# Side-chain recognition between a minibinder and PqqD

The target was the pyrroloquinoline quinone biosynthesis protein PqqD from Gammaproteobacteria: MNYIDSVYEKYSDLTALPCYRKARKDGNFLIVMNDSLEIFYLTGVAKDIVEFIASGLKVGNLYKKLQEEYEVDPTTLKSDLLSFIKEMQWKSILSLKV

The starting design was an 80-residue minibinder: KKPYPREDMFVYWGAELHLENGFKLIVLTLDPRLNRQARRVVRLRERGLISEREAVRRVMEIKRRSGGKVEVIKQPSENQ

Co-folded model of the target and the binder:
Amino acid sequence: MNYIDSVYEKYSDLTALPCYRKARKDGNFLIVMNDSLEIFYLTGVAKDIVEFIASGLKVGNLYKKLQEEYEVDPTTLKSDLLSFIKEMQWKSILSLKV
Amino acid sequence: KKPYPREDMFVYWGAELHLENGFKLIVLTLDPRLNRQARRVVRLRERGLISEREAVRRVMEIKRRSGGKVEVIKQPSENQ
């Protein structure tokens, strides 16, 4: 098992949940405001991810949805998803729970 | 399956400048310093301290000086 797969496996059973204060759609954008009143604009894959997790979704199931939707190899998707989740936690847009 | 452009996973800082003609300028960047500059212009316009023309000029100057780090998109304002 490579490094990306091993790190990913630690996340796959965690549930991703939105933690932003507000969200609205505007054309192709999903616009989110976090608790610090910072405003972020998401489109494409980022928008899809946030919409998929709206009611809570295990990271493993989020991965499966993205694999079904997009033309991407598993290692690239796992690496990108891990980086994205870290950034979204940093920006207080999503959280992970057990 | 859809194409997977990795730049679609970028999360942008944003600011909105609303125009009297029913359109808005959306100012997007990955750089929080450039976002703060754009938000300052928007705030000055919202308080009536600069004209719409001056606000637009300053936003476009931020874009010009950014070296490609700022994108400005014009679209209709949201209906409520």

The site on the target combined a helical face, bearing Val45, Asp80, Phe84 and Met88, with strands bearing Arg24, Asp26, Phe29 and Ile39 to Leu42. An acidic stretch around target Glu69 lay beside the binder's N-terminus. All structures and outcomes described here were computed from a model, and remain plausible but untested predictions. Each trial introduced mutations into the best binder so far, called the template, and was compared with it.

Trial 1. When Lys1His, Met9Leu, Lys24Glu and Leu28Val were introduced, predicted binding weakened. His1 lost the hydrogen bond to the backbone of target Gln67, and the shorter Val28 no longer reached target Phe29. Glu24 exchanged a salt bridge with target Asp26 for one with target Arg24, while Leu9 kept the methionine's contacts. The starting design remained the template.

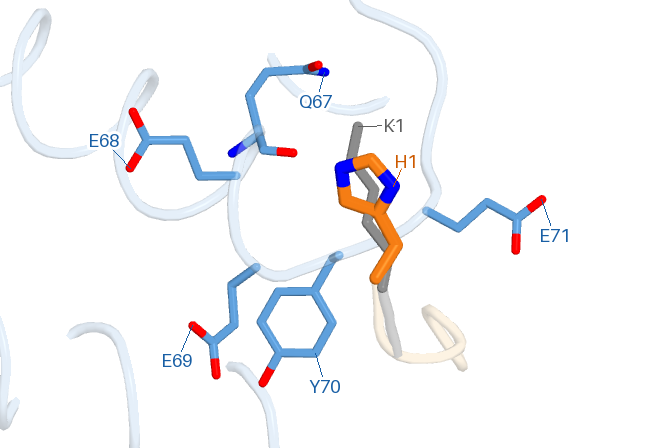
Lys1His beside target Gln67 to Glu71, with the old side chain in gray, the new one in orange and target residues in blue. Throughout, dashed lines are the polar contacts of just the one model drawn; the description keeps to bonds found in a majority of the models.

Trial 2. Taken together, Val11Ile and Gln75Arg appeared to favor binding strongly in the model. Ile11 occupied the same largely hydrophobic pocket as valine, lined by target Phe40, Leu42, Phe84 and Met88. On the binder's third strand, Arg75 turned a neutral hydrogen bond with target Asp26 into a salt bridge, the likelier source of the gain. Both mutations entered the template.

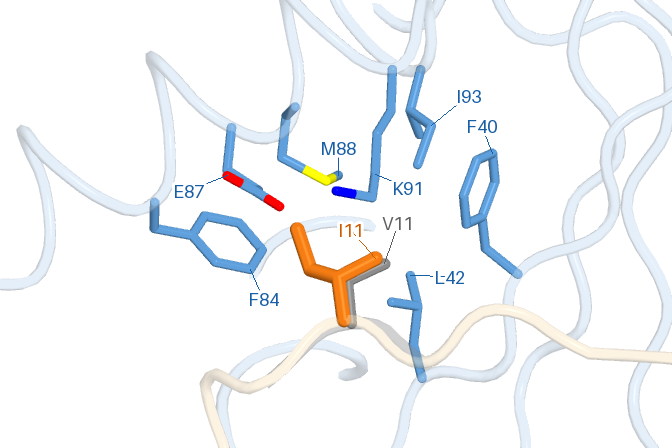
Val11Ile among target Phe40, Leu42, Phe84 and Met88.

Trial 3. In silico, Lys2Gln, Tyr4Met, Ile11Phe and Ile26Phe lowered affinity. Gln2 gave up the salt bridge to target Glu69, and Met4 the hydrogen bond to target Asp80. The bulky Phe11 touched target Ile93 but lost Phe40, and the backbone bond between binder Gly14 and target Ile39 disappeared. Broader contact by binder Phe26 apparently did not compensate, and the set was discarded.

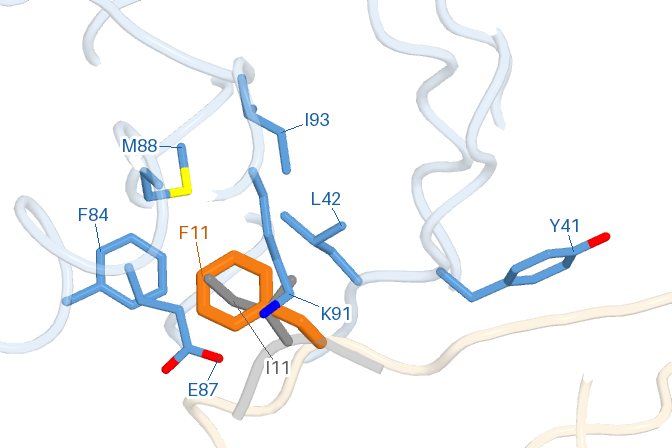
Ile11Phe near target Leu42, Phe84, Met88 and Ile93.

Trial 4. With Phe10Pro and Arg75Met in the binder, predicted binding weakened sharply. Met75 lay against target Asp26 and Phe29 but had no charge to pair with the aspartate. Pro10, like the phenylalanine, hardly met the target, though its ring may have constrained the loop. Binder Arg6 also lost its salt bridge to target Asp80. The template stood.

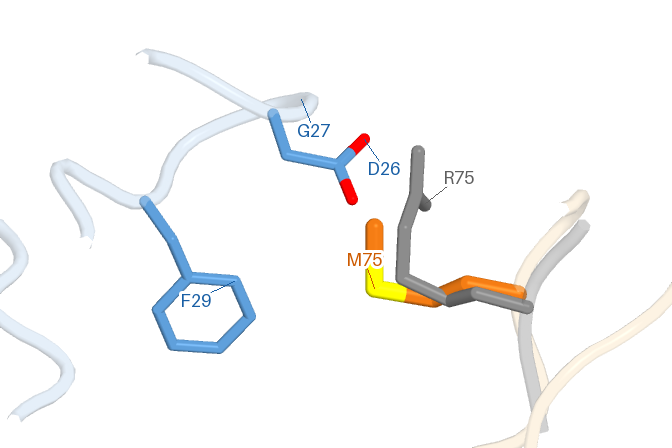
Arg75Met beside target Asp26, Gly27 and Phe29.

Trial 5. As a pair, Arg6Ser and Trp13Tyr appeared neutral for computed binding. Ser6 abandoned the salt bridge to target Asp80, and Tyr13 kept target Phe40 and Lys91 while losing Glu38. The salt bridge thus seemed dispensable, and a smaller aromatic ring adequate on the binder's first strand. Neither mutation was retained.

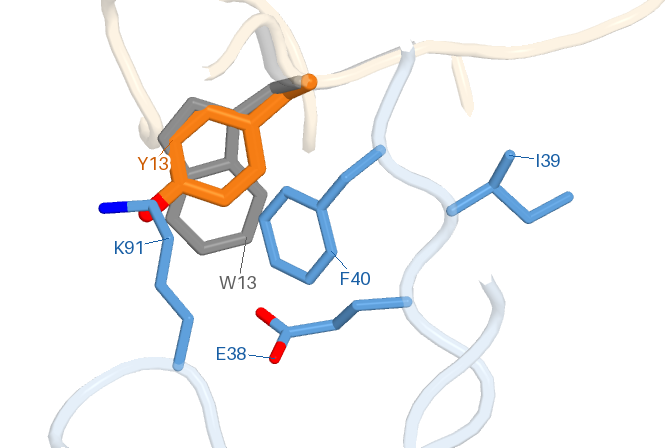
Trp13Tyr near target Glu38, Phe40 and Lys91.

Trial 6. In silico, Phe10Lys raised affinity. Both side chains only grazed target Tyr41 and Ala46, so the contacts did not explain the gain. Lysine may simply have suited a loop position with little target surface to bury against. Lys10 joined the template.

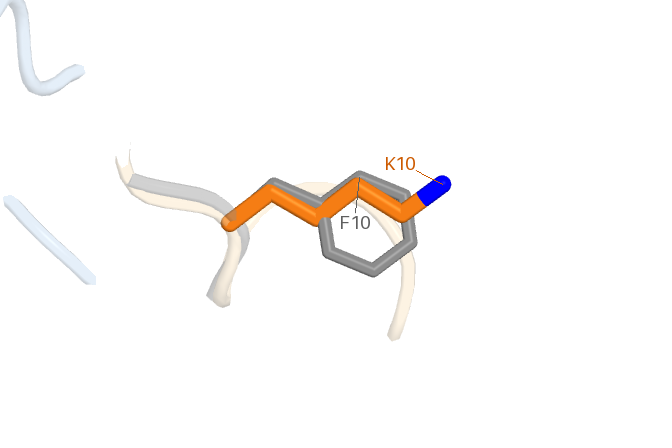
Phe10Lys, with no target residue near enough to be drawn.

Trial 7. When Ile11Val was introduced, predicted binding stayed about the same. Valine traded contact with target Ile93 for Leu42, and its backbone formed a hydrogen bond to target Lys91. The pocket seemed to accept either β-branched residue, which pointed to Arg75 as the main contributor in trial 2. The template kept Ile11.

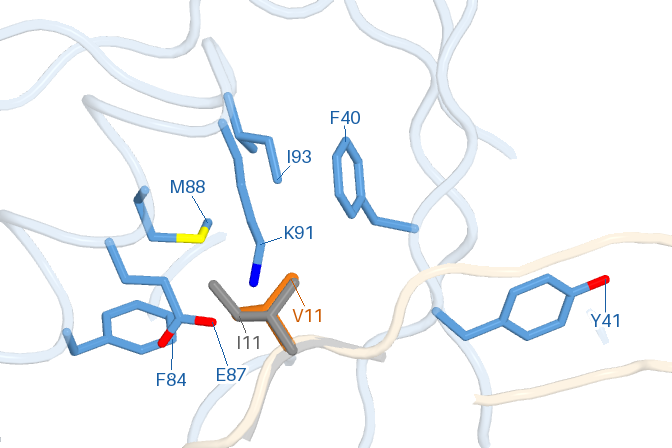
Ile11Val among target Phe40, Phe84, Met88 and Ile93.

Trial 8. Taken together, Lys2Arg, Arg6Glu, Ile11Pro and Ile73Leu appeared to disfavor binding in the model. Arg2 added a salt bridge to target Asp48, and Leu73 met target Phe29 more fully. However, Glu6 placed a negative charge beside target Asp80, and Pro11 lost target Phe84 and Ile93. Repulsion and a less well filled pocket were both plausible causes. The set was dropped.

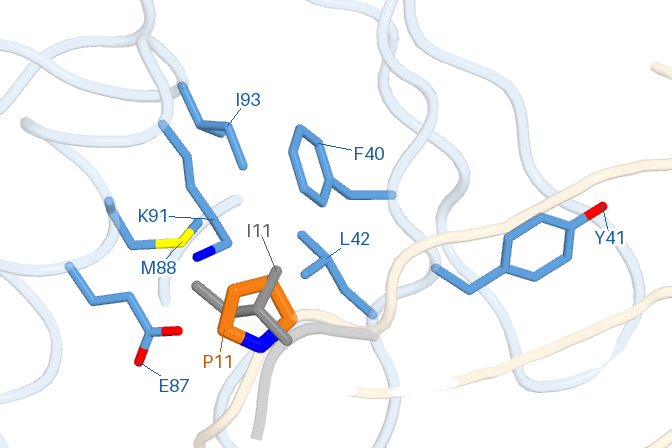
Ile11Pro near target Phe40, Glu87, Met88 and Lys91.

Trial 9. In silico, Tyr4Gln and Ile11Leu lowered affinity. The tyrosine had rested against target Tyr70, Val72 and Leu77 while hydrogen bonding to Asp80; glutamine reached only target Val45 and Tyr70. Leu11, branched farther from the backbone than isoleucine, gained target Leu42 but lost Phe40. Binder Lys2 also lost its salt bridge to target Glu69. The template was unchanged.

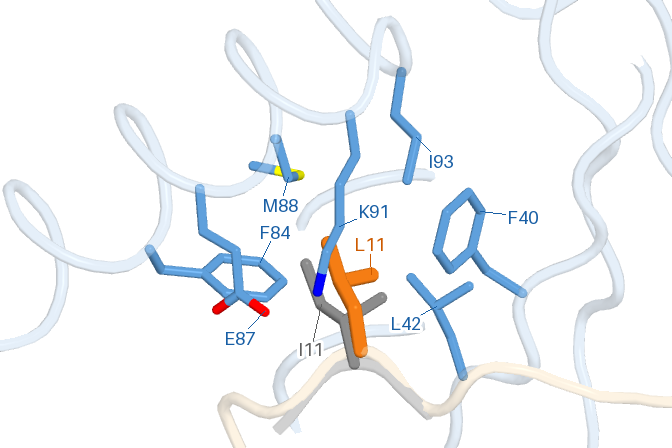
Ile11Leu among target Phe40, Leu42, Phe84 and Met88.

Trial 10. With Lys2Leu, Trp13Ile, Gly14Ile and Arg75Lys, predicted binding weakened greatly. The model could not place the binder reliably, so no new contacts could be read. The mutations removed the charge facing target Glu69 and the ring against target Phe40, and put a bulky residue where the binder's strand had paired with target Ile39. Their shares were unknown, and none was kept.

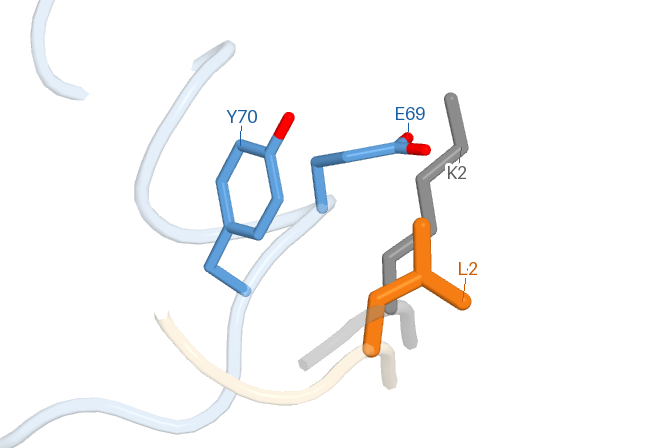
Lys2Leu with target Glu69 and Tyr70.

Trial 11. As a group, Pro3Ser, Tyr4Ile, Trp13Tyr and Glu78Pro appeared to disfavor binding strongly in the model. Ile4 lost target Val72, Leu77 and Asp80, and nearby binder Lys2 let go of target Glu69, although Ser3 stayed peripheral. Pro78 forfeited the salt bridge to target Arg24. Since Tyr13 had been tolerated in trial 5, the changes near the chain ends were likelier causes. The template stood.

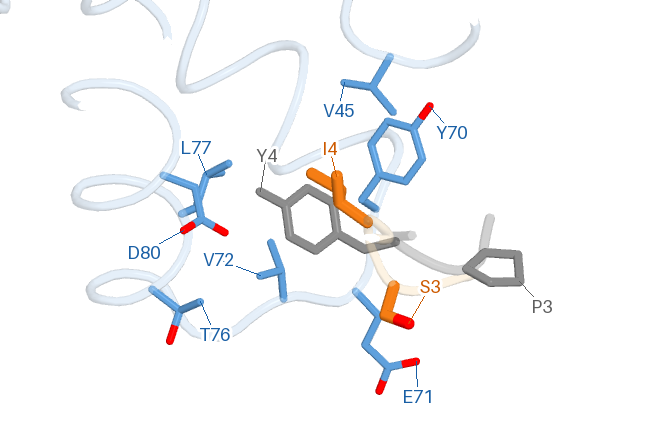
Tyr4Ile and Pro3Ser near target Val45, Tyr70, Val72 and Asp80.

Trial 12. In silico, Asp8Asn, Leu28His, Arg39Gly and Arg75Lys lowered affinity considerably. Lys75 preserved the salt bridge to target Asp26, and Asn8 the backbone bond to target Ala46. The more polar His28, however, withdrew from target Phe29 and most of Tyr41. Gly39 lost a hydrogen bond to the backbone of target Leu37 and may have loosened the binder's helix. All were discarded.

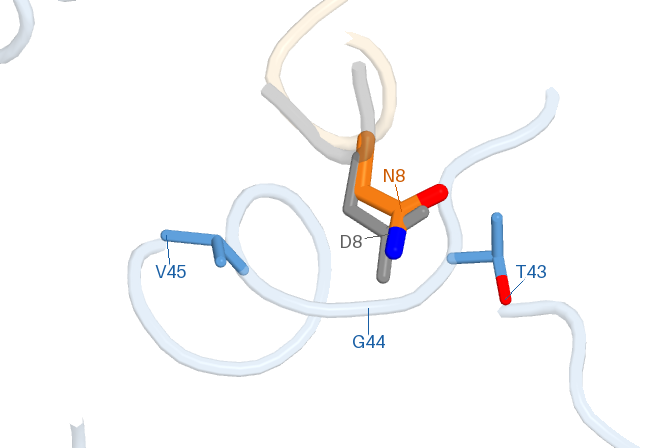
Asp8Asn beside target Thr43, Gly44 and Val45.

Trial 13. When Lys24Ile was introduced, predicted binding weakened. On the binder's second strand, the lysine had formed a salt bridge with target Asp26, despite lying near the like charge of target Arg24. Isoleucine made no lasting contact. The attraction apparently outweighed the repulsion, consistent with the result of the set containing Glu24 in trial 1. Lys24 stayed.

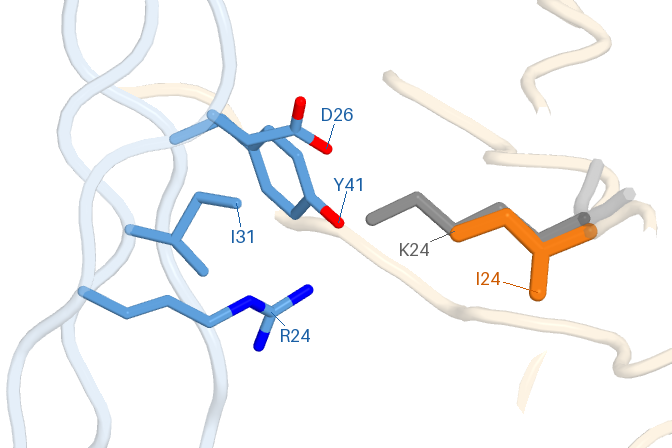
Lys24Ile near target Arg24, Asp26, Ile31 and Tyr41.

Trial 14. Taken together, Lys1Ala, Lys2Arg, Arg6Leu and Glu16Ser appeared to disfavor binding markedly in the model. Ala1 kept only target Glu71, and Leu6 lost the salt bridge to target Asp80. Ser16 still hydrogen bonded to target Tyr41 but could not form a salt bridge with Arg24. The added bonds from Arg2 to target Asp48 and Tyr70 did not rescue the set, which was dropped.

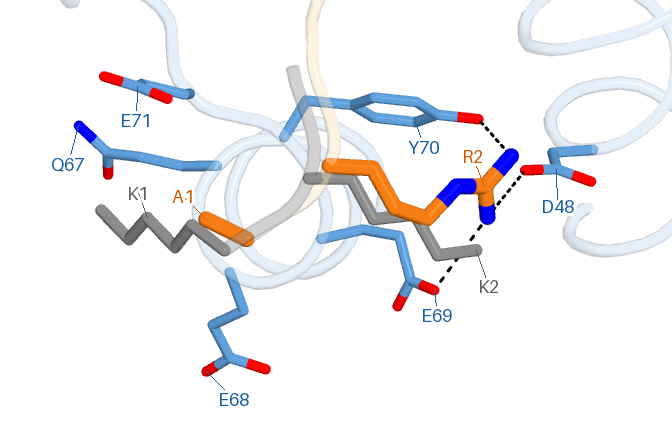
Lys2Arg and Lys1Ala beside target Asp48 and Gln67 to Glu71.

Trial 15. In silico, Pro5Ser, Ile11Val, Gly14Ala and His18Tyr raised affinity. Ala14 preserved the backbone pairing with target Ile39 and set its methyl group against target Ile39 and Tyr41. Tyr18 hydrogen bonded to target Arg24, whereas histidine had made no stable contact. Ser5 remained marginal and Val11 had been neutral alone, so the mutations on the first strand were the likelier contributors. All four entered the template.

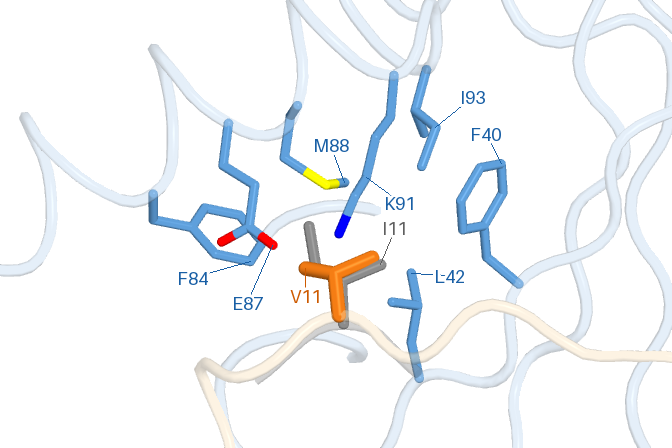
Ile11Val in the pocket of target Phe40, Leu42, Phe84 and Met88.

Trial 16. With Lys1Arg, Arg6Lys, Ala14Ser and Arg39Lys, predicted binding weakened sharply. Arg1 and Lys6 preserved their predecessors' interactions, and Lys39 stayed at the margin. Ser14 exchanged nonpolar contact with target Ile39 for a hydrogen bond to its backbone, and binder Tyr18 lost its bond to target Arg24. These modest shifts did not clearly explain so large a decline. The template stood.

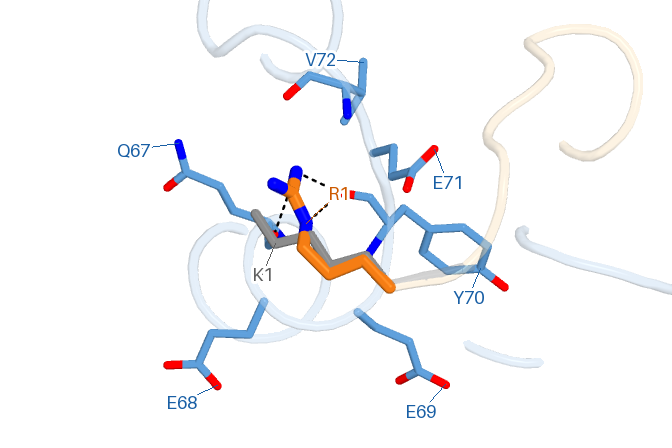
Lys1Arg beside target Gln67 to Val72.

Trial 17. As a group, Tyr4Phe, Ser5Glu, Arg6Leu and Glu16Ala appeared to disfavor binding strongly in the model. Phe4 kept the ring's contacts but lacked the hydroxyl that bonded to target Asp80. Leu6 lost its salt bridge to the same aspartate, and Glu5 made no contact. Ala16 released target Arg24 and Tyr41, and binder Tyr18 lost its hydrogen bond. This combined loss of polar interactions was the probable cause, and nothing was retained.

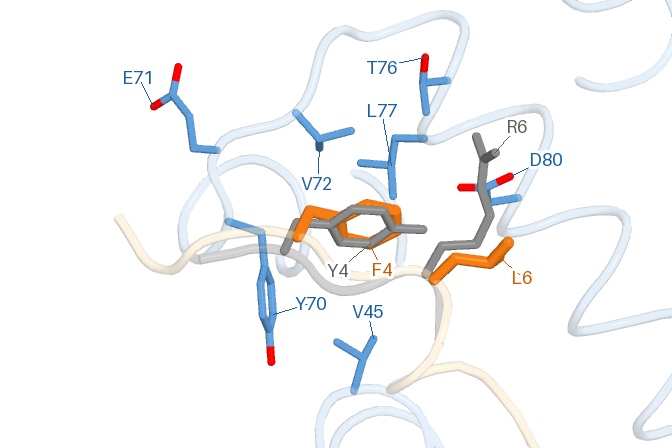
Tyr4Phe and Arg6Leu near target Val45, Tyr70, Leu77 and Asp80.

Trial 18. In silico, Asp8Asn, Glu16Arg, Arg39Phe and Ile73Val lowered affinity greatly. Arg16 replaced attraction to target Arg24 with repulsion and lost target Tyr41, which probably contributed. Val73 fell short of target Phe29, and Phe39 made no lasting contact. Asn8 gained backbone bonds to target Val45 and Ala46, but the set was rejected.

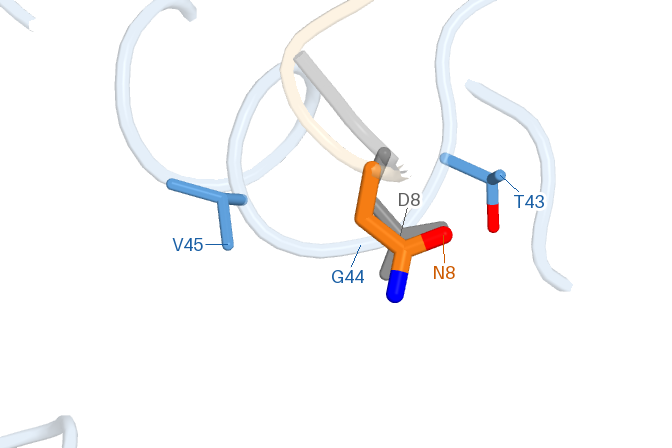
Asp8Asn next to target Thr43, Gly44 and Val45.

Trial 19. When Arg6His was introduced, predicted binding stayed about the same. Histidine remained against target Asp80, with a hydrogen bond in place of the salt bridge. As in trial 5, a positive charge at this position seemed unnecessary. The template kept Arg6.

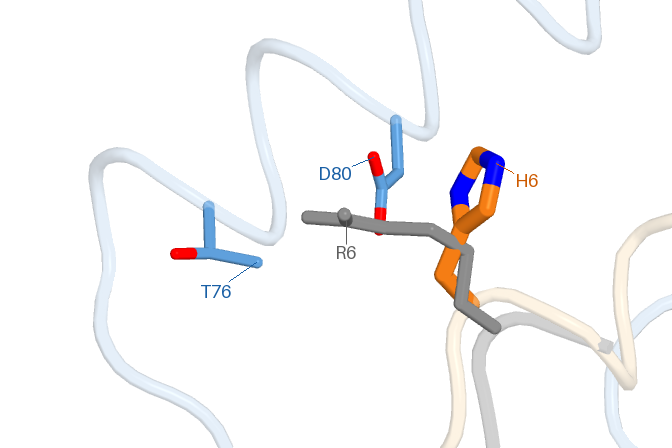
Arg6His beside target Thr76 and Asp80.

The best design came from trial 15 and differed from the start by Pro5Ser, Phe10Lys, Gly14Ala, His18Tyr and Gln75Arg. It was predicted to bind far better than the starting design, with a confidently modelled interface.

Its sequence was: KKPYSREDMKVYWAAELYLENGFKLIVLTLDPRLNRQARRVVRLRERGLISEREAVRRVMEIKRRSGGKVEVIKRPSENQ

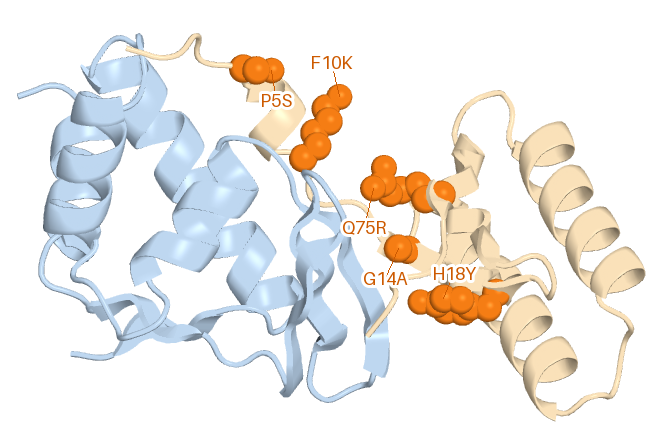
The whole final complex, with the target in pale blue, the binder in pale orange and side chains that differ from the start as orange spheres.

The predictions favored a binder with valine or isoleucine at position 11, in the pocket of target Phe40, Leu42, Phe84 and Met88, and with Met9 against target Val45 and Phe84. Binder Tyr4 supplied a ring for target Tyr70 and Val72 and a hydroxyl for Asp80. Along the strand pairing with target Ile39 and Tyr41, the preferred binder residues were an aromatic at 13 and the small, nonpolar alanine at 14. Binder Ile26, Leu28 and Ile73 covered target Tyr41 and Phe29.

Around these contacts, the predictions favored complementary polar groups: binder Lys24 and Arg75 for target Asp26, binder Glu16, Tyr18 and Glu78 for target Arg24, and a basic N-terminus for target Asp48 and Glu69. Lysine was preferred to phenylalanine at binder position 10, while position 6 tolerated serine or histidine. The clearest change to avoid was removing Lys24. Replacing Tyr4 or Glu16, removing the charge at 75, putting phenylalanine, leucine or proline at 11, and placing like charges beside target Asp80 or Arg24 through positions 6 or 16 also accompanied weaker predicted binding, but only in combinations that left their individual costs uncertain.